# Nanobody replacements against a Burkholderiales carrier domain-containing protein

The target was a carrier domain-containing protein from Burkholderiales.

Target sequence: MSTTTFEAVADLLNTKFDVPRENIQLQAELQSLGLDSLMLMEFVFAVEDKFAVRIPEENLDPRQAHLTLADLCRAVDGCQAPGATLAAAA

Starting nanobody, numbered sequentially rather than by an antibody scheme: EVQLVESGGGLVQPGGSLRLSCAASGSGFRNAIQAWYRQAPGKGRELVAGIFGKDLTDYADSVKGRFTISRDNAKNTLYLQMNSLRPEDTAVYYCAFLVVNRETRERGLYWGQGTLVTVSS

Co-folded model of the target and the binder:
Amino acid sequence: MSTTTFEAVADLLNTKFDVPRENIQLQAELQSLGLDSLMLMEFVFAVEDKFAVRIPEENLDPRQAHLTLADLCRAVDGCQAPGATLAAAA
Amino acid sequence: EVQLVESGGGLVQPGGSLRLSCAASGSGFRNAIQAWYRQAPGKGRELVAGIFGKDLTDYADSVKGRFTISRDNAKNTLYLQMNSLRPEDTAVYYCAFLVVNRETRERGLYWGQGTLVTVSS
Repeated sequence: MSTTTFEAVADLLNTKFDVPRENIQLQAELQSLGLDSLMLMEFVFAVEDKFAVRIPEENLDPRQAHLTLADLCRAVDGCQAPGATLAAAA
Repeated sequence: EVQLVESGGGLVQPGGSLRLSCAASGSGFRNAIQAWYRQAPGKGRELVAGIFGKDLTDYADSVKGRFTISRDNAKNTLYLQMNSLRPEDTAVYYCAFLVVNRETRERGLYWGQGTLVTVSS
């Protein structure tokens, strides 16, 4: 899991969703962030936009009680490999 | 450019029932995430029930088993059936639509003006 991914997600939660920075931990469950189900979906879409990825809905079911920020970052990293430059072909 | 209009609020005795409607007009909302919120006097706005995705619903713990969210896509209308109403359900109820266009990455969160539900003897 990339620390760059977590830092970007944390900044998004703090600046756009008003989640206090002290609540933004890798082990934090998404439902513990103080966001309701609709705001969580808006957050997921914002993450997709920021990283230019499409996260499969089965990987981010907000009804799962134990889905964490680490799980989200892992899903994002699964769509982007750290250091990979395959899309940069000339 | 989504406009949402709630209706169905009113005064009801404890134990009674009401059905709220939210009529949507405009474009781009058929696949929107759709939800009901409420705001009691002196409190923050809270999610009551939401539909996100096909056949996927979520409810606040305080309303589970008493409230049912549903939608009629042909009429572009969202519903909230509220049974076994309690004084603590007294609030202004709002519908909300989160419209997402993943191709353009545009997102829009739209709110109705609210409908008052009062549960009192």

All structures and binding outcomes here were computed predictions, not measurements.

## 1. Phenylalanine at 56

With phenylalanine in place of the binder's Leu56, the first candidate ranked about level with the starting design, which remained the incumbent. This CDR2 leucine had only grazed the target's Arg63, whereas the ring rested against it. Aromatic faces often pair well with arginine, but here the closer contact brought no clear gain.

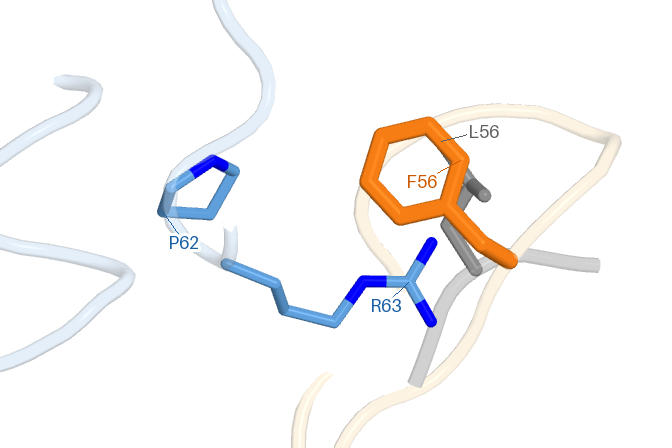
Phenylalanine (orange) in place of the binder's Leu56 (gray), with the target's Pro62 and Arg63 in blue. Throughout, dashed lines are the polar contacts of just the one model drawn; the text goes by what most predictions agree on, which may be fewer bonds.

## 2. Tyrosine at 56, aspartate at 57

Tyrosine in place of Leu56 and aspartate in place of Thr57 left predicted affinity essentially unchanged, and neither was kept. Tyrosine leaned on the target's Arg63 as phenylalanine had. Thr57 had brushed that same arginine, but aspartate found no lasting partner despite its complementary charge.

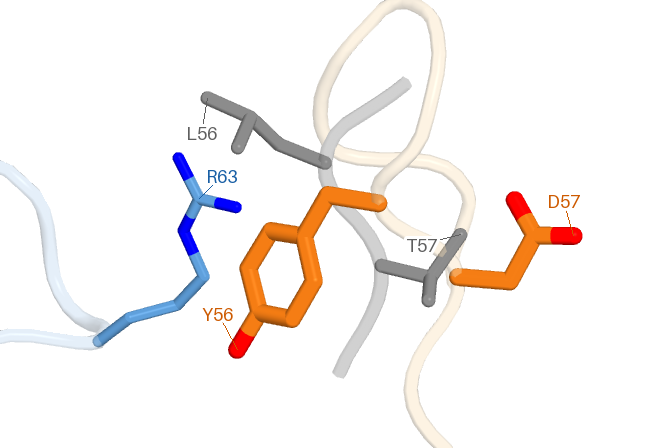
Tyrosine and aspartate in place of Leu56 and Thr57, shown with the target's Arg63.

## 3. Isoleucine at 56, valine at 98

A candidate with isoleucine in place of Leu56 and valine in place of Leu98 ranked lower than the incumbent. Leu98, in CDR3, had lain against Met41, Glu42 and Phe45 on a target helix. The shorter valine may have left that largely hydrophobic patch poorly covered, but the modelled complex was too uncertain to show this or to separate the replacements.

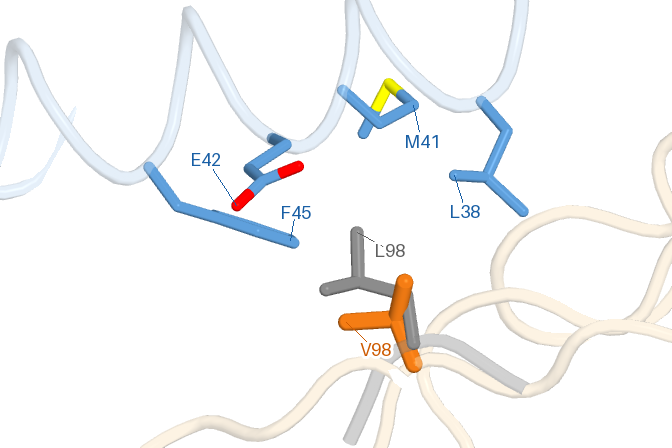
Valine in place of Leu98, overlaid on the earlier pose beside the target's Leu38, Met41, Glu42 and Phe45.

## 4. Tyrosine at 98, methionine at 100

Tyrosine in place of Leu98, together with methionine in place of Val100, was predicted to be harmful. Both original CDR3 residues had touched the target's Phe45, and the candidate could not be placed reliably on the target. Larger side chains might have crowded that ring, though this was only an inference. The starting design stayed.

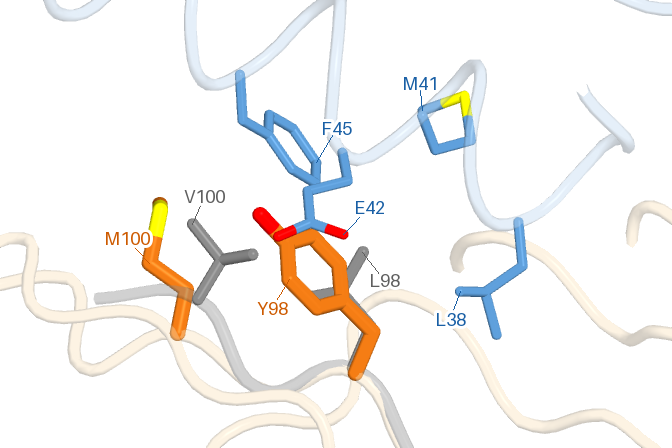
Tyrosine and methionine in place of Leu98 and Val100, overlaid on the earlier pose with the target's Leu38, Met41, Glu42 and Phe45.

## 5. Arginine at 100

With arginine in place of Val100, predicted affinity rose, and this candidate became the incumbent. Valine had reached only the target's Phe45. Arginine kept that contact, formed a salt bridge with the target's Glu48 and hydrogen-bonded to the backbone of its Ile55. It also lay against the target's Arg54, a like charge that was evidently tolerated.

Arginine's long hydrocarbon stem and charged tip probably suited a spot where an aromatic ring bordered acidic residues. Elsewhere, the binder's Phe52 gained contact with the target's Met41, while the binder's Arg107 lost touch with the target's Ala46.

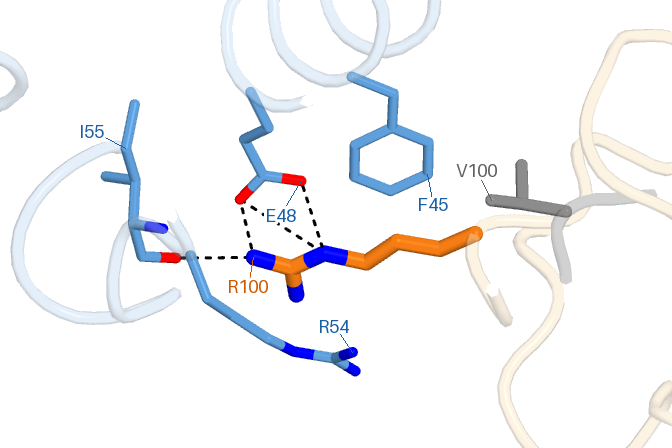
Arginine in place of Val100, with the target's Phe45, Glu48, Arg54 and Ile55.

## 6. Leucine at 52

Leucine in place of Phe52 was predicted to be harmless but no improvement, so the incumbent stood. The CDR2 ring had covered the target's Ser37, Leu38 and Met41, and leucine retained only Ser37. The contacts did not explain why shedding that hydrophobic packing cost so little.

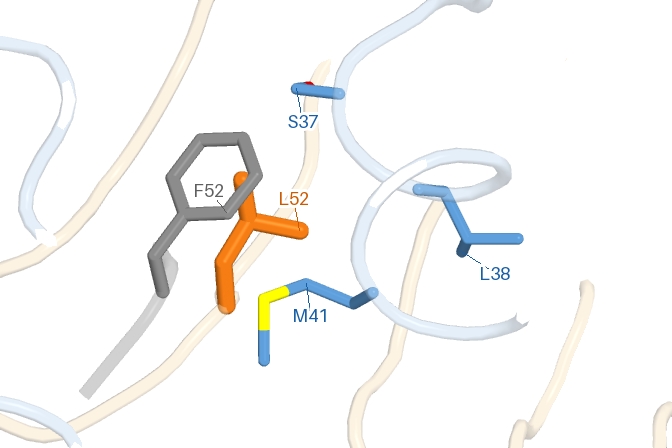
Leucine in place of Phe52, with the target's Ser37, Leu38 and Met41.

## 7. Tyrosine at 57, methionine at 98

Putting tyrosine in place of Thr57 and methionine in place of Leu98 lowered predicted affinity. In the incumbent, Thr57 had hydrogen-bonded through its backbone to the target's Arg63, and Leu98 still sat on the target helix. No trustworthy binding geometry emerged for the candidate. As in candidates 3 and 4, losing Leu98 was a plausible cause, but a second replacement clouded the reading.

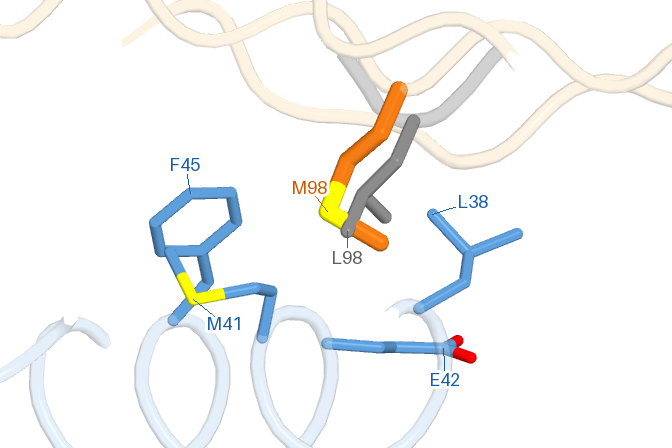
Methionine in place of Leu98, with the target's Leu38, Met41, Glu42 and Phe45.

## 8. Isoleucine at 57

Isoleucine in place of Thr57 ranked alongside the incumbent and was not adopted. The backbone hydrogen bond from this CDR2 position to the target's Arg63 gave way to a glancing contact, which suggested that the bond had contributed little.

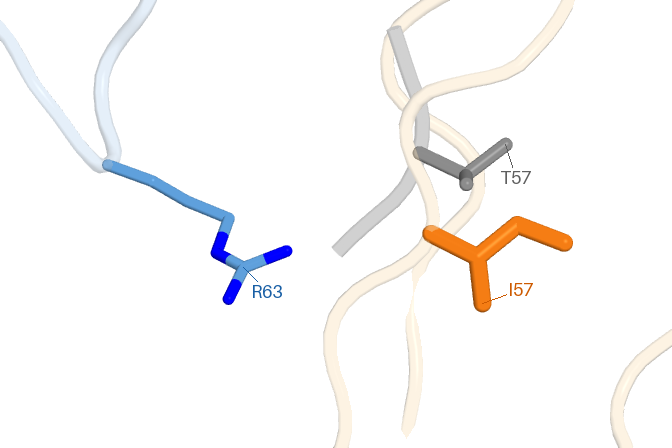
Isoleucine in place of Thr57, with the target's Arg63.

## 9. Arginine at 53, tyrosine at 102

The candidate with arginine in place of Gly53 and tyrosine in place of Arg102 ranked higher and took over as the incumbent. In CDR2, glycine had offered no steady contact, while arginine reached the target's Glu57 and formed a salt bridge. In CDR3, Arg102 had only skimmed the target's Glu48. Tyrosine hydrogen-bonded to that glutamate and rested against both it and the target's Arg54.

A neutral ring with a hydroxyl plausibly suited those opposite charges, although the gain could not be divided between the replacements. The binder's Leu98 also picked up the target's Leu38. The binder's Arg100 gained a salt bridge to the target's Asp49 and lost its bond to the target's Ile55 backbone.

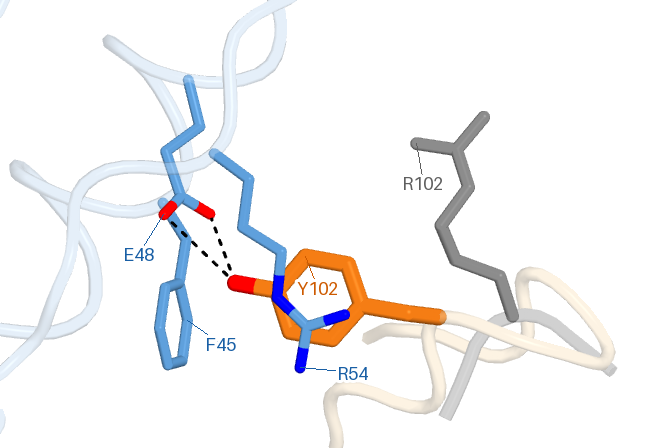
Tyrosine in place of Arg102, with the old binder overlaid on the new pose near the target's Phe45, Glu48 and Arg54.

## 10. Glutamate at 58, tyrosine at 107

With glutamate in place of Asp58 and tyrosine in place of Arg107, predicted affinity held steady, and the incumbent stayed. The longer CDR2 acid preserved the hydrogen bond to the target's Ser37 and the salt bridge to its Arg63. In CDR3, tyrosine exchanged a salt bridge with the target's Asp49 for packing across its Glu42, Phe45, Ala46 and Asp49.

Meanwhile, the binder's Arg100 lost its bridge to that aspartate, and the binder's Tyr102 came away from the target's Glu48. The new packing and the lost polar contacts may have cancelled out.

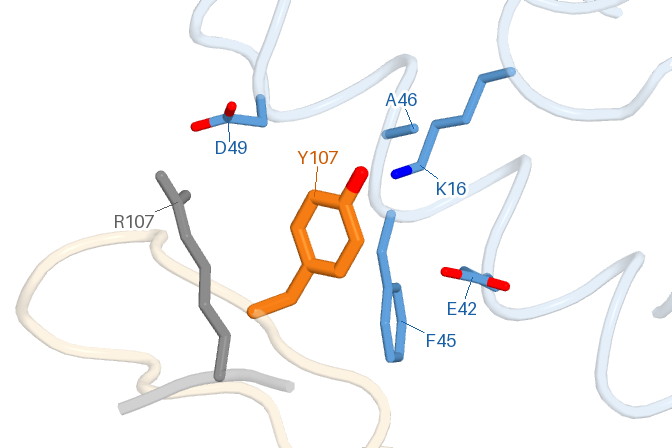
Tyrosine in place of Arg107, with the target's Lys16, Glu42, Phe45, Ala46 and Asp49.

## 11. Phenylalanine at 98 and 102

Phenylalanine in place of both Leu98 and Tyr102 ranked far below the incumbent. Leu98 had nestled among the target's Leu38, Met41, Glu42 and Phe45, where a rigid ring may not have fitted. Phe102 also lacked the hydroxyl available to bond with the target's Glu48. Without a dependable model of the complex, both explanations remained conjecture.

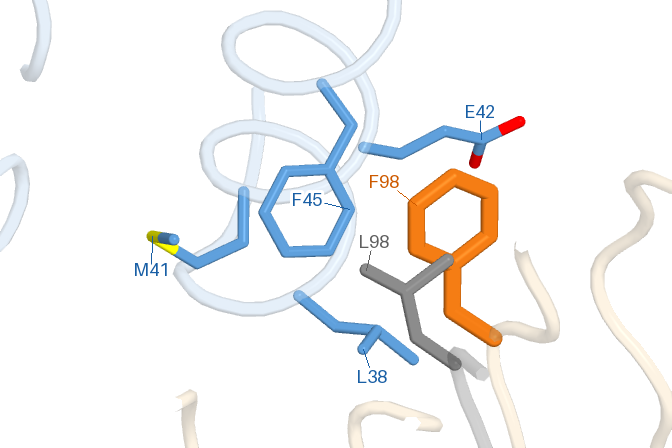
Phenylalanine in place of Leu98, with the target's Leu38, Met41, Glu42 and Phe45.

## 12. Serine at 56, glutamate at 58

Serine in place of Leu56, combined with glutamate in place of Asp58, was predicted to be helpful, and both entered the incumbent. Serine hydrogen-bonded to the target's Arg63, which leucine had scarcely reached. Glutamate gave up aspartate's packing against that arginine but kept the salt bridge, along with the hydrogen bond to the target's Ser37. The binder's Phe52 now met the arginine too.

A small polar partner may have served this charged residue better than the bulkier ones tried earlier, but neither replacement was tested alone.

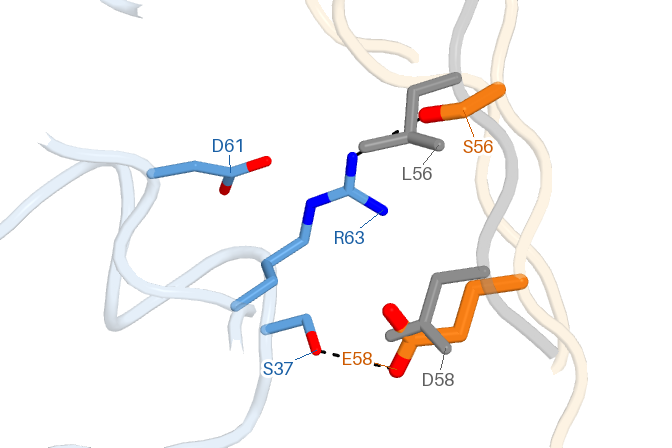
Serine and glutamate in place of Leu56 and Asp58, with the target's Ser37, Asp61 and Arg63.

## 13. Valine at 33, arginine at 102

With valine in place of Ile33 and arginine in place of Tyr102, predicted affinity fell sharply. Ile33, in CDR1, had pressed against the target's Met41 and Phe45, while the shorter valine merely grazed its Leu38 and Met41. Arginine abandoned the target's Glu48 and Arg54 for its terminal Ala90.

The binder's Leu98 also lost the target's Leu38. New contacts from the binder's Arg100 and Leu109, to the target's Glu48 and Met39 respectively, apparently could not compensate.

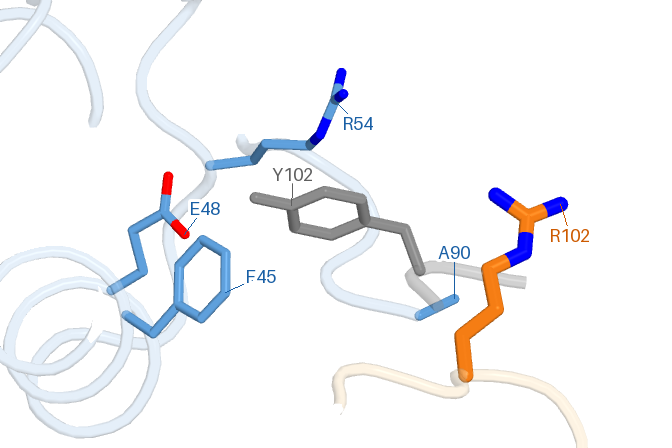
Arginine in place of Tyr102, with the target's Phe45, Glu48, Arg54 and Ala90.

## 14. Lysine at 53, threonine at 105

Lysine in place of Arg53 and threonine in place of Arg105 produced a lower-ranking candidate. Lysine still touched the target's Glu57 and added its Met41, while CDR3 position 105 had no stable contact before or after. These local contacts did not explain the drop.

The cause may have been indirect. The binder's Leu98 lost the target's Leu38, and the binder's Tyr102 no longer hydrogen-bonded to the target's Glu48. The binder's Arg100 lost its bridge to the target's Asp49 and approached the target's positive Arg54.

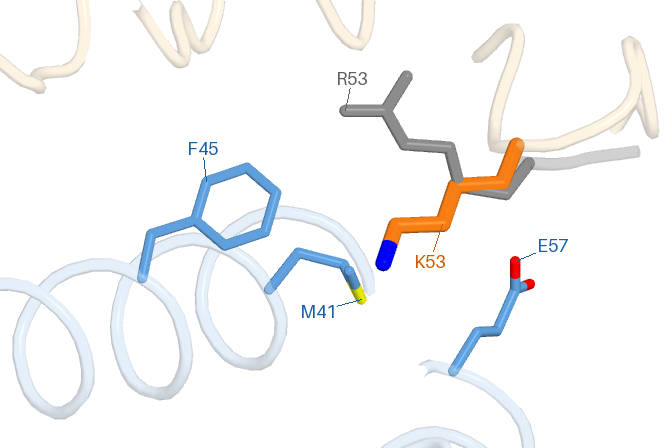
Lysine in place of Arg53, with the target's Met41, Phe45 and Glu57.

## 15. Phenylalanine at 98, glycine at 100

Phenylalanine in place of Leu98 with glycine in place of Arg100 was predicted to be very harmful. Arg100 had lain on the target's Phe45, bonded to its backbone and bridged to the target's Glu48 and Asp49. Glycine had no side chain for any of this, and a ring at 98 may again have been too bulky. The candidate's placement was too doubtful to yield new contacts.

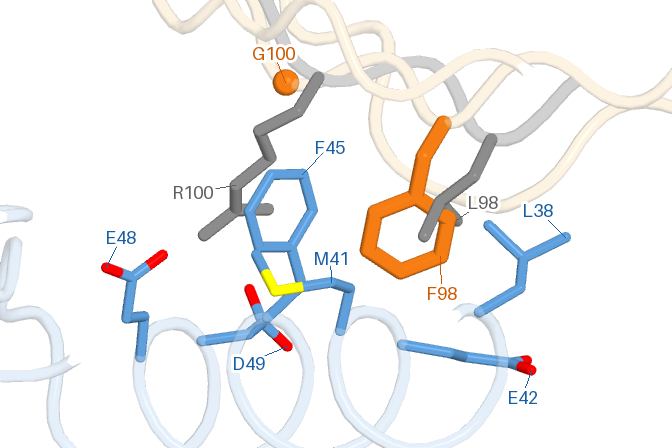
Phenylalanine and glycine in place of Leu98 and Arg100, with the target's Leu38, Met41, Glu42, Phe45, Glu48 and Asp49.

## 16. Glutamine at 52, histidine at 109

A candidate carrying glutamine in place of Phe52 and histidine in place of Leu109 ranked much lower. Phe52 had spanned the target's Ser37, Leu38, Met41 and Arg63, and Leu109 in CDR3 had met the target's Leu38 and Glu42. No convincing complex was obtained. Surrounding the target's Leu38 with more polar groups probably weakened hydrophobic packing, though either replacement could have dominated.

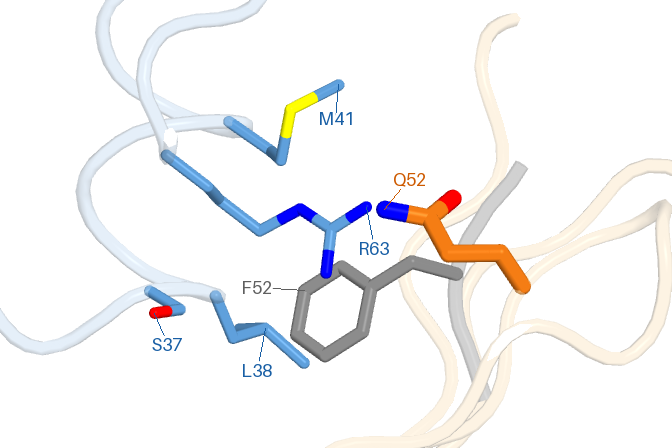
Glutamine in place of Phe52, overlaid on the earlier pose with the target's Ser37, Leu38, Met41 and Arg63.

## 17. Tyrosine at 56, aspartate at 102

With tyrosine in place of Ser56 and aspartate in place of Tyr102, predicted affinity fell. Tyr56 rested on the target's Arg63 without serine's hydrogen bond. Asp102 formed a salt bridge with the target's Arg54 but lost its Glu48, which an acid would tend to repel.

The binder's Arg100 and Arg107 both ended up near the target's like-charged Arg54, and the binder's Leu109 gained the target's Met39. The new bridge seemed insufficient to offset the losses.

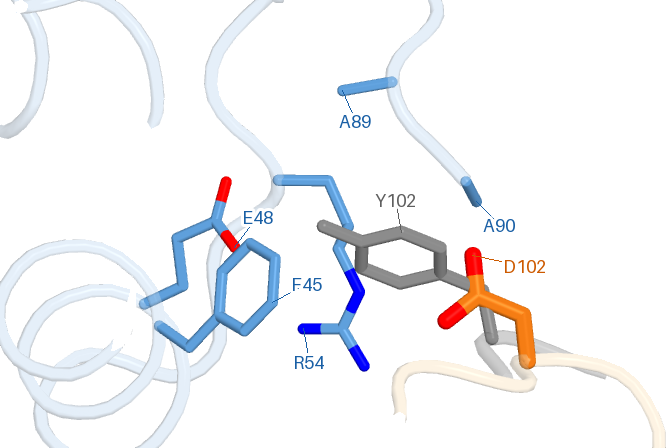
Aspartate in place of Tyr102, with the target's Phe45, Glu48, Arg54, Ala89 and Ala90.

## 18. Leucine at 56, valine at 100

Leucine in place of Ser56 and valine in place of Arg100, both starting residues, ranked far lower than the incumbent. Leucine only brushed the target's Arg63, and the binder's Glu58 lost its salt bridge there. Valine still touched the target's Phe45 but supplied neither the bond to its backbone nor the bridges to the target's Glu48 and Asp49. Hydrophobic contact alone appeared a poor substitute for these polar interactions.

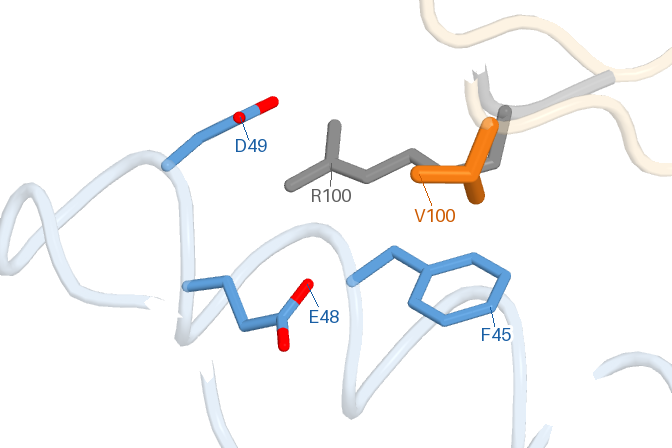
Valine in place of Arg100, with the target's Phe45, Glu48 and Asp49.

## 19. Arginine at 102

Arginine in place of Tyr102, on its own, was predicted to be harmful. Tyrosine's contacts with the target's Glu48 and Arg54 gave way to a faint touch on its Val53. The binder's Arg100 lost its bridge to the target's Asp49 and neared the target's Arg54, while the binder's Arg107 stopped packing against that aspartate.

This isolated the advantage of tyrosine over arginine at 102. Because candidate 13 had fallen further, valine at 33 had probably done additional damage.

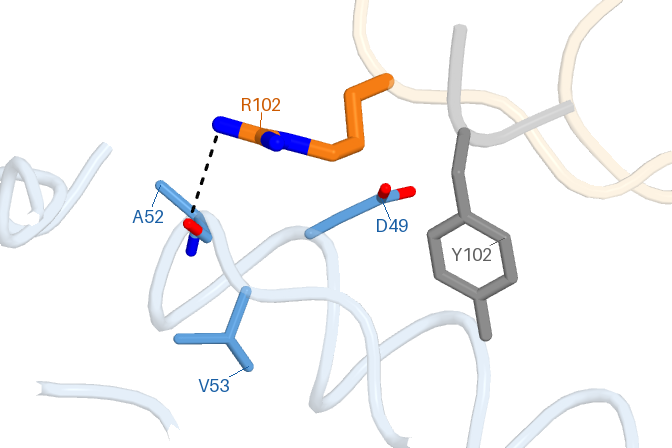
Arginine in place of Tyr102, with the old binder overlaid on the new pose near the target's Asp49, Ala52 and Val53.

## The final design and what the target favored

Candidate 12 was the best overall, carrying Arg53, Ser56, Glu58, Arg100 and Tyr102. It ranked far above the starting design, and its interface was predicted with moderate confidence.

Final sequence: EVQLVESGGGLVQPGGSLRLSCAASGSGFRNAIQAWYRQAPGKGRELVAGIFRKDSTEYADSVKGRFTISRDNAKNTLYLQMNSLRPEDTAVYYCAFLVRNYETRERGLYWGQGTLVTVSS

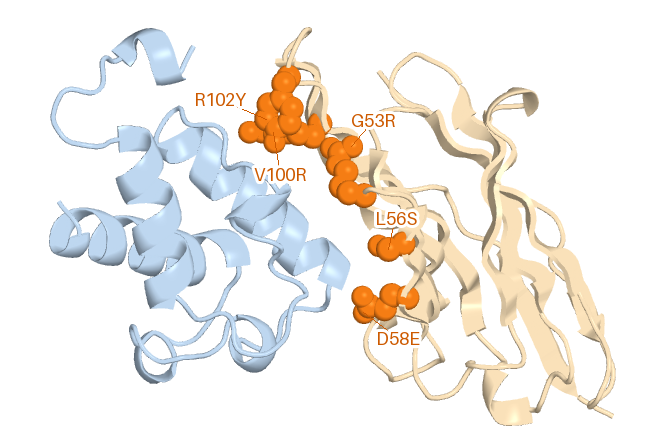
The final complex, with the target in pale blue, the binder in pale orange and side chains that differ from the start as orange spheres.

The predictions favored hydrophobic cover for the target's Leu38, Met41 and Phe45, supplied by the binder's Ile33, Phe52, Leu98 and Leu109. Leucine was tolerated at 52. Every candidate that replaced Leu98 ranked lower, although each carried another replacement. The framework residues Tyr37 and Leu47 met the target's Asp36 but were never varied.

Around that center, the predictions favored matched polar side chains. The clearest cases were arginine at 100, reaching across the target's Phe45 to its Glu48 and Asp49, and tyrosine at 102, against the target's Glu48 and Arg54. Support came only from paired replacements for arginine at 53 by the target's Glu57, and for serine at 56 and glutamate at 58 by its Arg63. The binder's Arg107 bridged to the target's Asp49 but appeared replaceable.

The predictions argued against resizing the binder's Leu98, shortening Ile33, making 52 and 109 polar together, removing Arg100 or putting a charged residue at 102.